# Fitting a nanobody to the bacterial UPF0102 protein GXX51_04460

This site poses a problem of mixed chemistry. A helix and a neighboring strand offer greasy side chains beside charged arginines and polar serines, so a binder must cover the former while accommodating the latter. Every structure and binding effect described here is calculated, not observed.

Target sequence: MTASSKNLGAQGEELAARYLSACGYVILERNYRSPGGEIDIIAQDGAATCFIEVKTRRSLAYGQPGEHITREKRRRIIRSAISYLSKRGAAAATRACRFDVVYVIFDGATPGDEPRIELVRNAFTL

Starting nanobody: QVQLVEYGGGSVQAGGYLRLSCVASGSTFGIVAMGWYRQAPGKERELVASILDDGSTMYADSVKGRFTISRDNAKNTVYLQMNSLKPEDTAVYYCAARRFPGLLRPYWGQGTQVTVSS

This is the structural model for those sequences.
């Protein structure tokens, strides 16, 4: 039993990874760091390599995470994705890519209840 | 529709140097990364060096300290300075570019041969 100081963000990322696996994603890497930024989850969904941002929140009293995503943060994620792809072999470098967002919402009303999880596929392009 | 043309390949003796350049043309708006890959006979194409639109760089471990990537943003041109060349550096060198918005699928040049003799 872990009694350590696990923060909400780490809990949210773990739940997002389990949710994505249940949706048929194959998790490739977590918490990827590059000079340009960080990617929370990298996964395969069919033929696409997906770069996934996890947004964790407790209540509506805090602002909606997606409503304040800056152009600069989006560019950091894209640069990190390019870093990841550049270090792979030719087959991986030529695969289609997608940017997804997973929202993990802890409502706080019922201890031990699962949070609400919302997956938005293709959140950056189009 | 990005067209990439590589220049500067050739034959050199071990310990020598070469400088490659790659010019991007066509729909070059939105290029966020340019770089160099290489492919030796019978091997997979592998990263050599990449440079992002913010100037940050990445290198394969096998070339760190010997190769330097740089970019001229005004010309959509990327350069690879290759010093202390070894026979193991012999390969076809391909320029690559990635655009956003888009699928981040690279555009490739035709390749230029680099041959390092001992």
């Amino acid at each position: 039993m872990t009694a350590s100081s696990k923060n909400l963000g780490a809990q949210g990322e773990e739940l997002a990874a389990r949710y994505l696996s249940a949706c048929g994603y194959v998790i490739l890497e977590r918490n990827y760091r590059s000079p340009g930024g960080e990617i929370d989850i990298i996964a395969q969904d069919g033929a696409a390599t997906c770069f996934i941002e996890v947004k964790t929140r407790r209540s509506l009293a805090y602002g909606q995470p997606g409503e304040h995503i800056t152009r600069e943060k989006r560019r950091r994620i894209i640069r990190s994705a390019i870093s990841y792809l550049s270090k792979r072999g030719a087959a991986a470098a030529t695969r289609a890519c997608r940017f997804d967002v997973v929202y993990v919402i802890f409502d706080g009303a019922t201890p031990g209840d699962e949070p609400r999880i919302e997956l938005v596929r293709n959140a950056f392009t189009l | 529709q990005v067209q990439l043309v590589e220049y500067g390949g050739g034959s050199v003796q071990a310990g020598g140097y070469l400088r490659l350049s790659c010019v991007a043309s066509g729909s070059t708006f939105g290029i966020v990364a340019m770089g160099w890959y290489r492919q030796a006979p019978g091997k997979e194409r592998e990263l050599v060096a990449s440079i992002l639109d913010d100037g940050s760089t990445m290198y394969a471990d096998s070339v760190k300290g010997r190769f330097t990537i740089s970019r001229d943003n005004a010309k959509n041109t990327v350069y690879l300075q290759m010093n202390s060349l070894k026979p193991e550096d012999t390969a076809v060198y391909y320029c690559a570019a990635r655009r956003f918005p888009g699928l981040l699928r690279p555009y490739w040049g035709q390749g230029t041969q680099v041959t390092v003799s001992s």

Numbering runs sequentially along each chain, without an antibody scheme. Mutations are always in the binder and are made on the current lead, the best design so far. Initially, the binder's CDR2 loop meets target R79 and nearby helix residues, while CDR3 reaches target I78, I82, L85 and F99.

## 1. Position 100

What does F to Y at position 100, in CDR3, do?

Prediction: Predicted binding is essentially unchanged, so the starting design remains the current lead. The tyrosine keeps target F99, trades I78 for F124, and hydrogen-bonds to the target backbone at F124 and T125. Gains and losses may cancel.

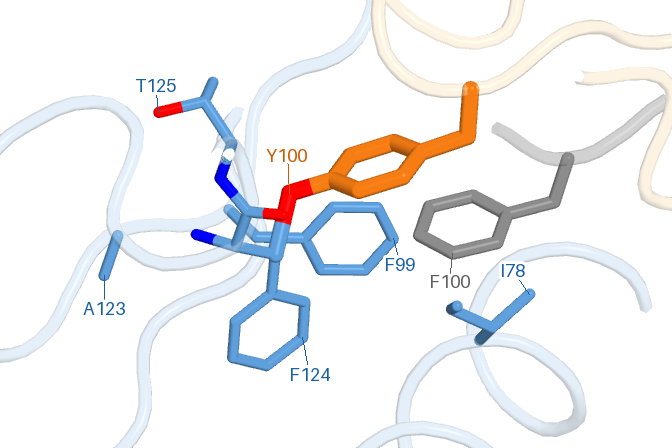
F to Y at position 100 near target I78, F99 and F124, with the old side chain gray, the new one orange and target residues blue. Throughout, dashed lines are the polar contacts of just the one model drawn; the discussion ignores those that don't recur across predictions.

## 2. Positions 33 and 54

What follows from A to F at position 33 (CDR1) with D to R at position 54 (CDR2)?

Prediction: The calculation strongly disfavors this mutant, which is dropped without a reliable docked structure. Binder A33 lies against target I82, and binder D54 forms a salt bridge with target R79. Crowding or charge repulsion could be responsible.

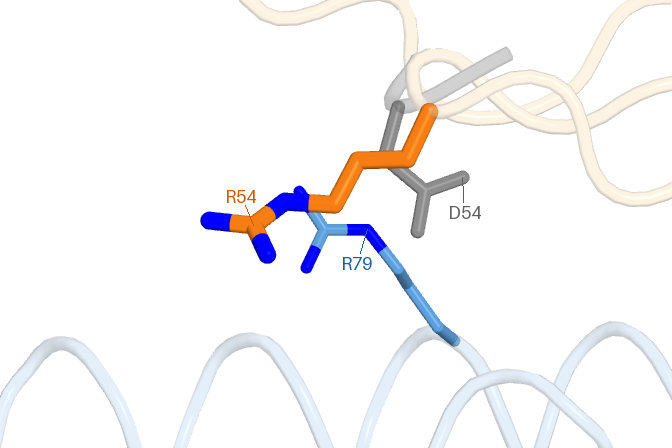
D to R at position 54, with target R79.

## 3. Positions 53 and 98

How does D to N at position 53 (CDR2) fare with R to G at position 98 (CDR3)?

Prediction: The pair is predicted to diminish binding greatly and is discarded. Its placement is uncertain. Asparagine lacks the charge that pairs binder D53 with target R79, and glycine has no side chain to cover target L85; either loss might matter.

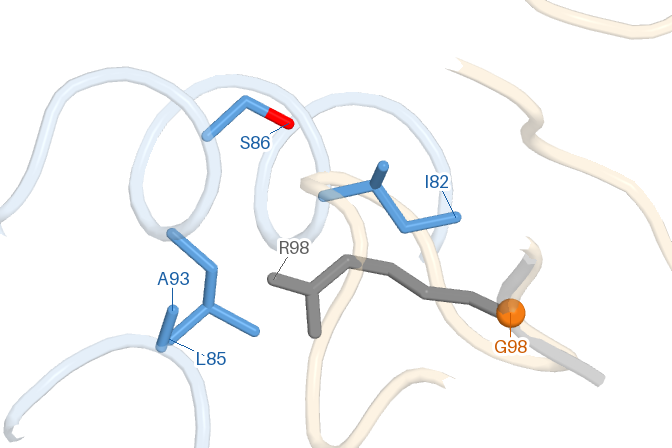
R to G at position 98, overlaid on the earlier design's pose, near target I82, L85 and S86.

## 4. Position 100

What is the effect of F to L at position 100?

Prediction: The calculation finds little difference, and the current lead stays. Leucine keeps target I78, although both it and binder L104 lose contact with target F99. An aromatic ring seems dispensable here in this design.

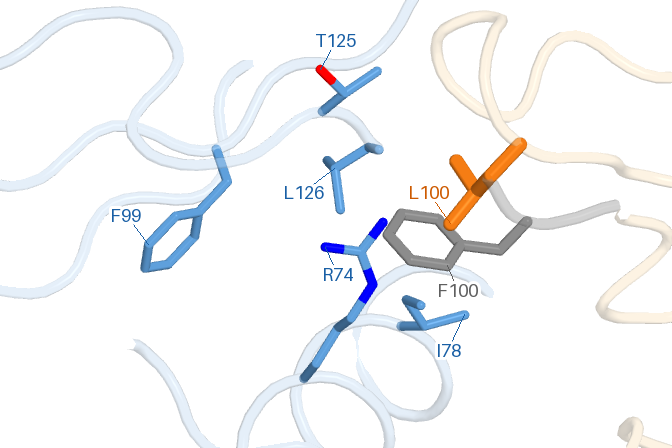
F to L at position 100, near target I78 and F99.

## 5. Position 52

How does L to F at position 52, in CDR2, affect the complex?

Prediction: This mutant is predicted to bind more tightly and becomes the current lead. Phenylalanine meets the same target residues, R79 and I82, and framework Y37 of the binder gains a hydrogen bond to target S86. A broad, flat ring plausibly covers the arginine and isoleucine better than leucine does.

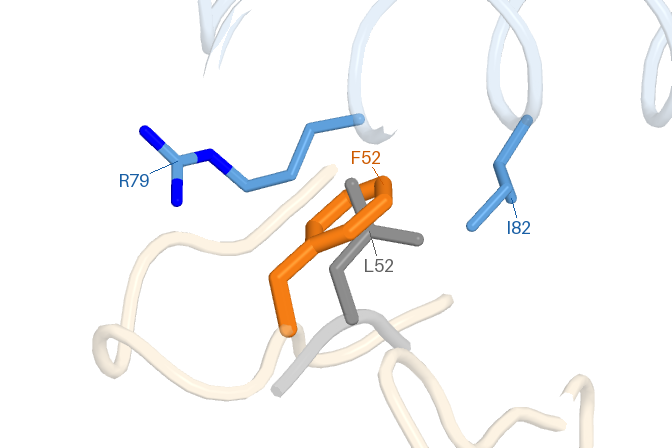
L to F at position 52, with target R79 and I82.

## 6. Positions 58 and 106

What comes of M to I at position 58 (CDR2) with P to L at position 106 (CDR3)?

Prediction: Predicted binding is reduced, and neither mutation is kept. Isoleucine retains target S83, and leucine rests on target A93, which proline only grazes. However, the binder shifts: despite new contacts at target A93 and T94, its A33 and L104 leave target I82, and the hydrogen bond to target S86 disappears. Loosening the hold on the helix may be the cost.

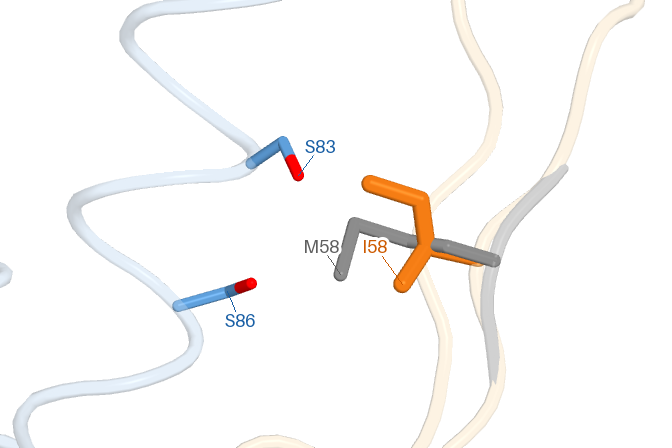
M to I at position 58, with the old binder overlaid on the new pose, near target S83 and S86.

## 7. Positions 53 and 100

What happens with D to L at position 53 and F to W at position 100?

Prediction: The mutant is inferior by the score and is set aside. Tryptophan keeps target I78 and F99 and adds T125 and L126, but leucine gives up the salt bridge to target R79. Binder A33 also leaves target I82. The extra coverage may not repay these losses.

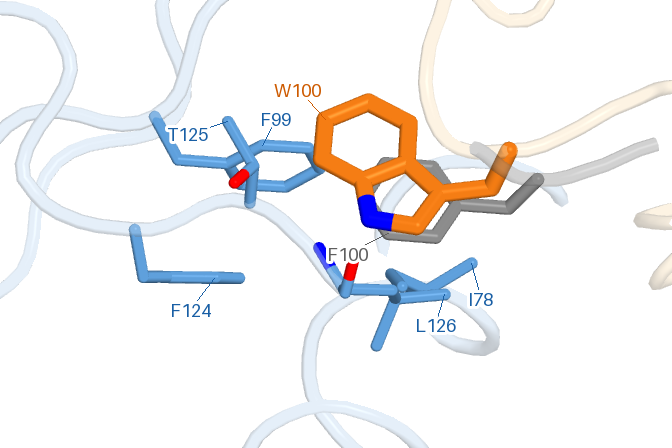
F to W at position 100, near target I78, F99, T125 and L126.

## 8. Positions 52 and 57

How do F to Y at position 52 and T to Q at position 57, both in CDR2, perform?

Prediction: Much weaker binding is predicted, with no dependable pose, so the current lead stands. Binder F52 covers target R79 and I82, whereas binder T57 merely brushes target P35. An added hydroxyl might be awkward to bury, but the glutamine cannot be excluded as the cause.

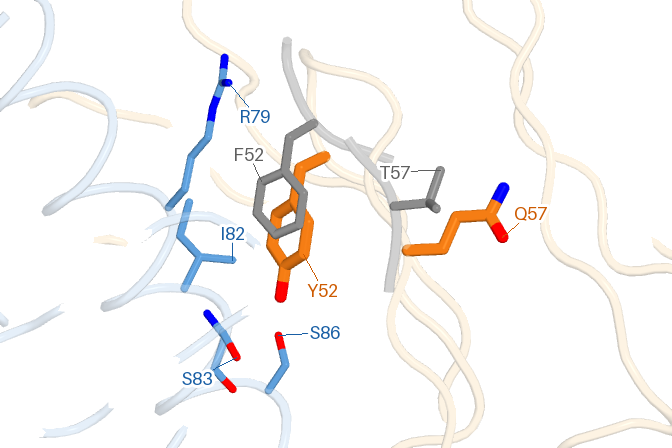
F to Y at position 52 and T to Q at position 57, near target R79, I82 and S83.

## 9. Positions 98 and 104

What results from R to L at position 98 and L to I at position 104, both in CDR3?

Prediction: Predicted binding falls sharply, and the pair is dropped. In the current lead, both positions touch target I82, and binder L104 also reaches target L85 and F99. Isoleucine branches nearer the backbone and may fit poorly, though the mutant's geometry is too uncertain to tell.

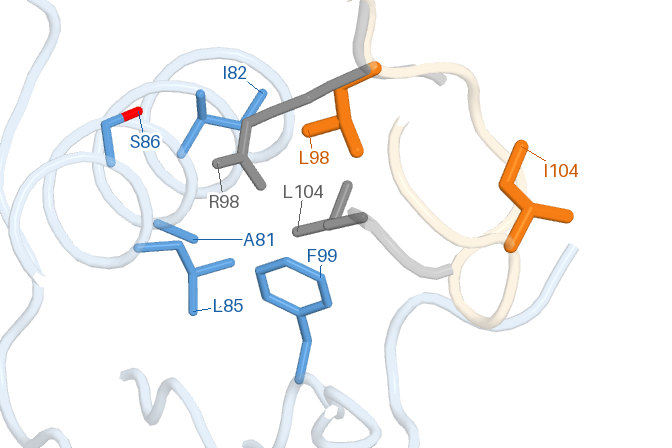
R to L at position 98 and L to I at position 104, overlaid on the earlier design's pose, near target I82, L85 and F99.

## 10. Positions 98 and 101

What do R to Y at position 98 and P to V at position 101, in CDR3, bring?

Prediction: The calculation favors this mutant, making it the current lead. Tyrosine takes over the contact with target I82, while valine gives up proline's contact with target L126. The binder repositions, losing some helix contacts, but its S56 hydrogen-bonds to target R79 and its L103 reaches target strand residues C97 and R98. The ring or a freer loop could explain the gain.

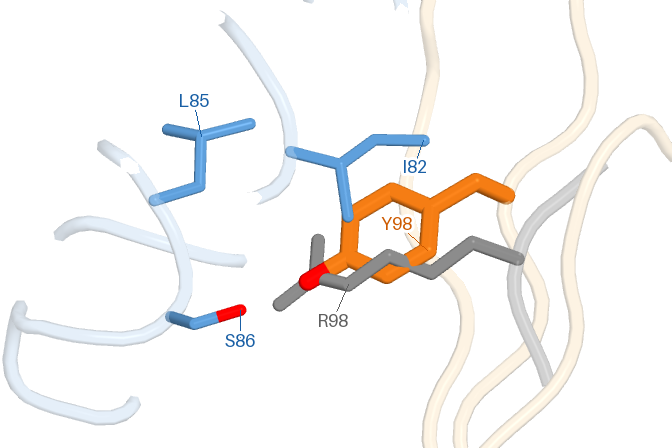
R to Y at position 98, near target I82, L85 and S86.

## 11. Positions 56 and 106

What is the outcome of S to R at position 56 (CDR2) with P to L at position 106?

Prediction: Predicted binding is improved, and both mutations join the current lead. Arginine replaces a hydrogen bond to target R79 with packing, despite their like charges, and leucine abandons proline's contacts with target A93 and T94. These changes alone hardly explain the result. Restored helix contacts may: binder L47, F52 and M58 meet target S86, I82 and S83, respectively.

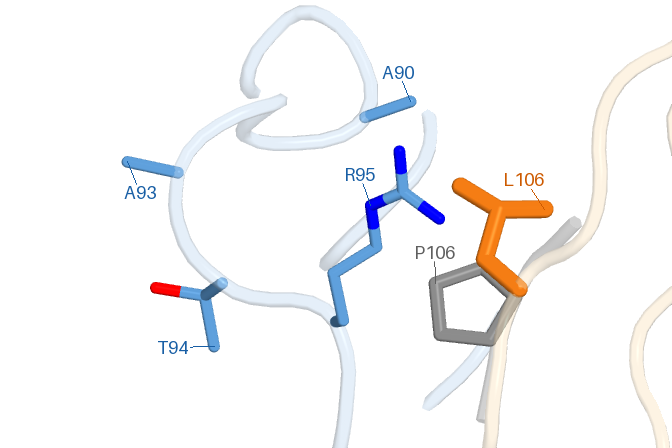
P to L at position 106, near target A93 and T94.

## 12. Positions 52 and 104

How does F to L at position 52 combine with L to V at position 104?

Prediction: This mutant is far inferior by the score and is discarded, lacking a trustworthy pose. Both side chains shrink. One normally covers target R79 and I82; the other lies on target C97 and F99, with a backbone hydrogen bond to C97. Either attachment could suffer.

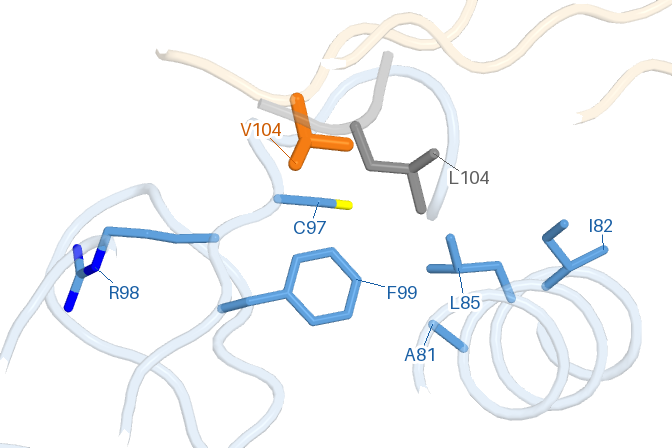
L to V at position 104, near target L85, C97 and F99.

## 13. Positions 54 and 103

What changes with D to Y at position 54 and L to Q at position 103 (CDR3)?

Prediction: Predicted binding holds about level, so the current lead is retained. Tyrosine packs against target R79 in place of the salt bridge, and glutamine leaves target R98, only skimming N122. New contacts from binder V32 and A33 to the helix may offset these losses and that of the hydrogen bond to target S86.

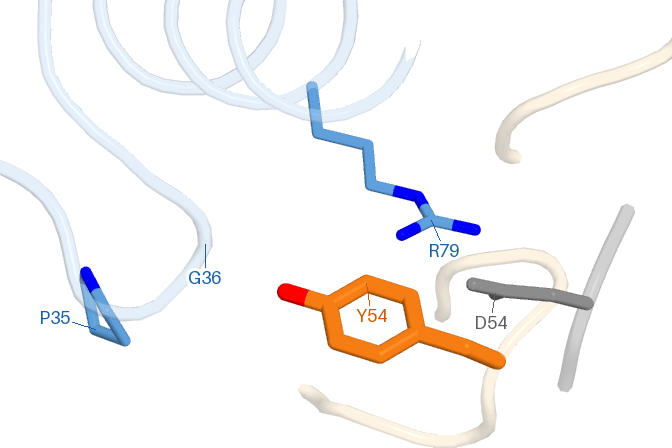
D to Y at position 54, near target P35, G36 and R79.

## 14. Position 52

What does F to L at position 52 do alone?

Prediction: The reversion is predicted to diminish binding and is not kept. Leucine still touches target R79 but no longer reaches I82, supporting the idea that phenylalanine usefully spans both.

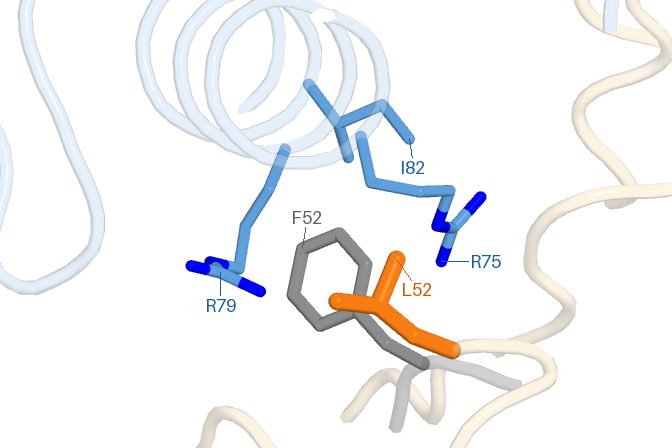
F to L at position 52, near target R79 and I82.

## 15. Position 104

How does L to F at position 104 fare?

Prediction: The calculation heavily disfavors it, and leucine stays. The ring preserves the contacts with target C97 and F99 and adds I78 and I82. Yet binder Y98 loses target L85, and binder L103 loses target R98. The extra bulk may displace its neighbors, so more contact need not mean a better fit.

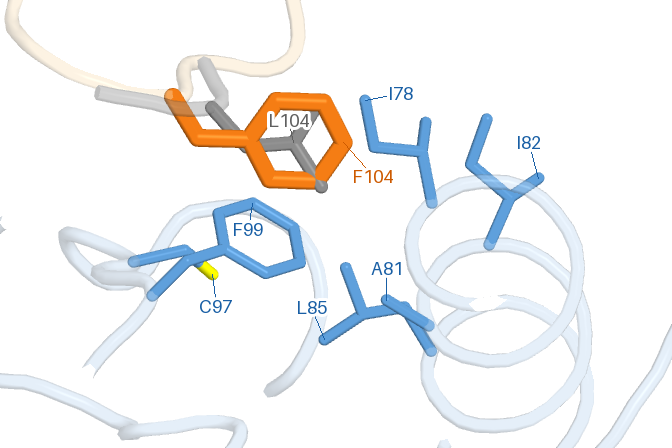
L to F at position 104, among target I78, I82, C97 and F99.

## 16. Positions 32 and 58

What follows from V to I at position 32 (CDR1) with M to Y at position 58?

Prediction: The mutant is predicted to bind more weakly and is set aside. Position 32 remains on the fringe of target I78 and I82. Tyrosine leaves target S83 to pack and hydrogen-bond with R79, while binder Y37 loses its bond to target S86, perhaps an unprofitable exchange.

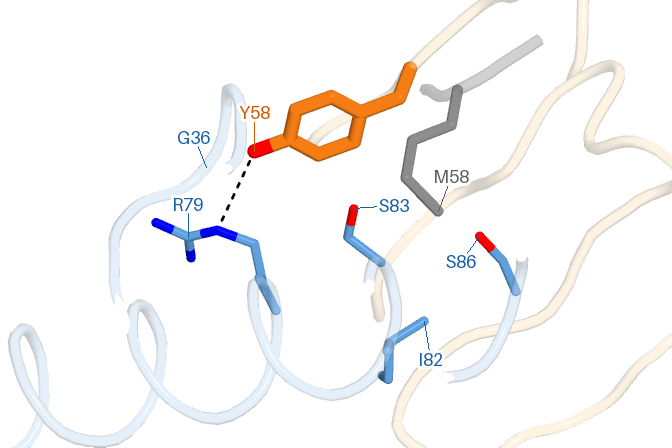
M to Y at position 58, near target R79, S83 and S86.

## 17. Position 100

What is the effect of F to N at position 100?

Prediction: Predicted binding is reduced, so phenylalanine remains. The ring nestles among target I78, F99, F124 and L126, which asparagine scarcely reaches. Since tyrosine and leucine are tolerated in the starting design, nonpolar bulk probably matters more than exact shape.

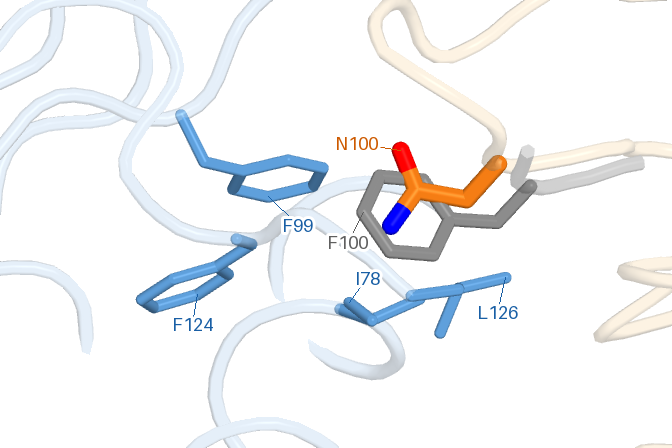
F to N at position 100, among target I78, F99, F124 and L126.

## 18. Position 104

What does L to V at position 104 do alone?

Prediction: It is predicted to diminish binding severely and is dropped. Valine still touches target C97 and F99, but the backbone hydrogen bond disappears, and binder Y98, F100 and L103 each lose a contact. With both larger and smaller replacements disfavored, leucine's shape appears to seat the whole loop.

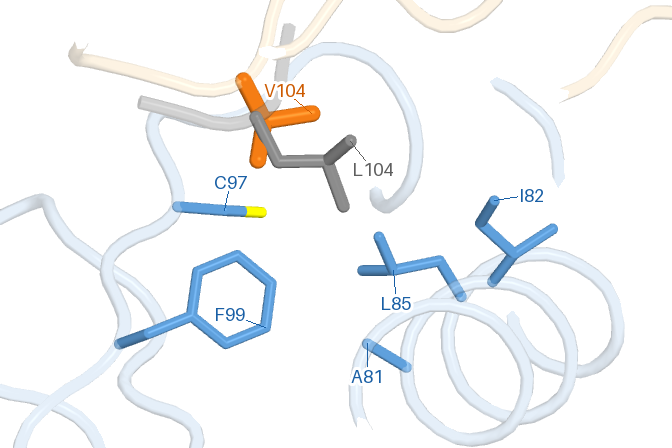
L to V at position 104, near target C97 and F99.

## What this target asks of a binder

The overall best is mutant 11, predicted to bind far more tightly than the start, with a confidently modelled interface. It carries F52, R56, Y98, V101 and L106.

Final nanobody: QVQLVEYGGGSVQAGGYLRLSCVASGSTFGIVAMGWYRQAPGKERELVASIFDDGRTMYADSVKGRFTISRDNAKNTVYLQMNSLKPEDTAVYYCAAYRFVGLLRLYWGQGTQVTVSS

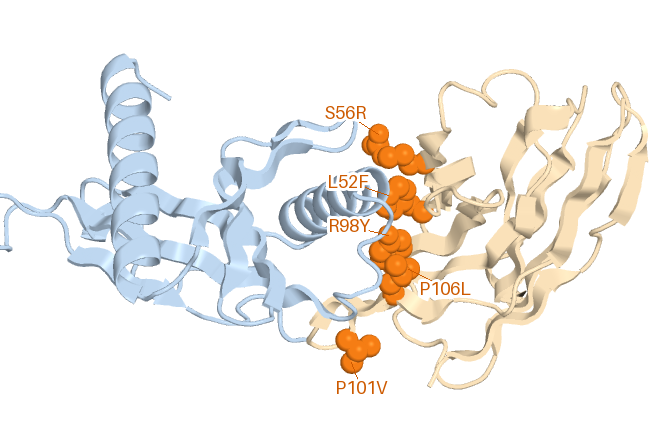
The final complex, with the target pale blue, the binder pale orange and side chains differing from the start as orange spheres.

The predictions favor covering both helix and strand. They prefer phenylalanine at binder position 52, across target R79 and I82, and leucine at 104, against target C97 and F99 with its backbone bonded to the strand. Position 100 suits a sizeable, largely nonpolar side chain for the patch around target I78 and F99. Binder Y98 covers target I82 and L85, although its benefit is inseparable from that of V101, as R56's is from L106's.

Binder Y37, L47 and M58 engage the target's helix serines, and binder D54 pairs with target R79, a salt bridge that appears replaceable. The calculations argue against resizing position 104, shrinking 52 or placing a small polar residue at 100. Replacing D53 or M58 also warrants caution, though that evidence comes only from paired mutations.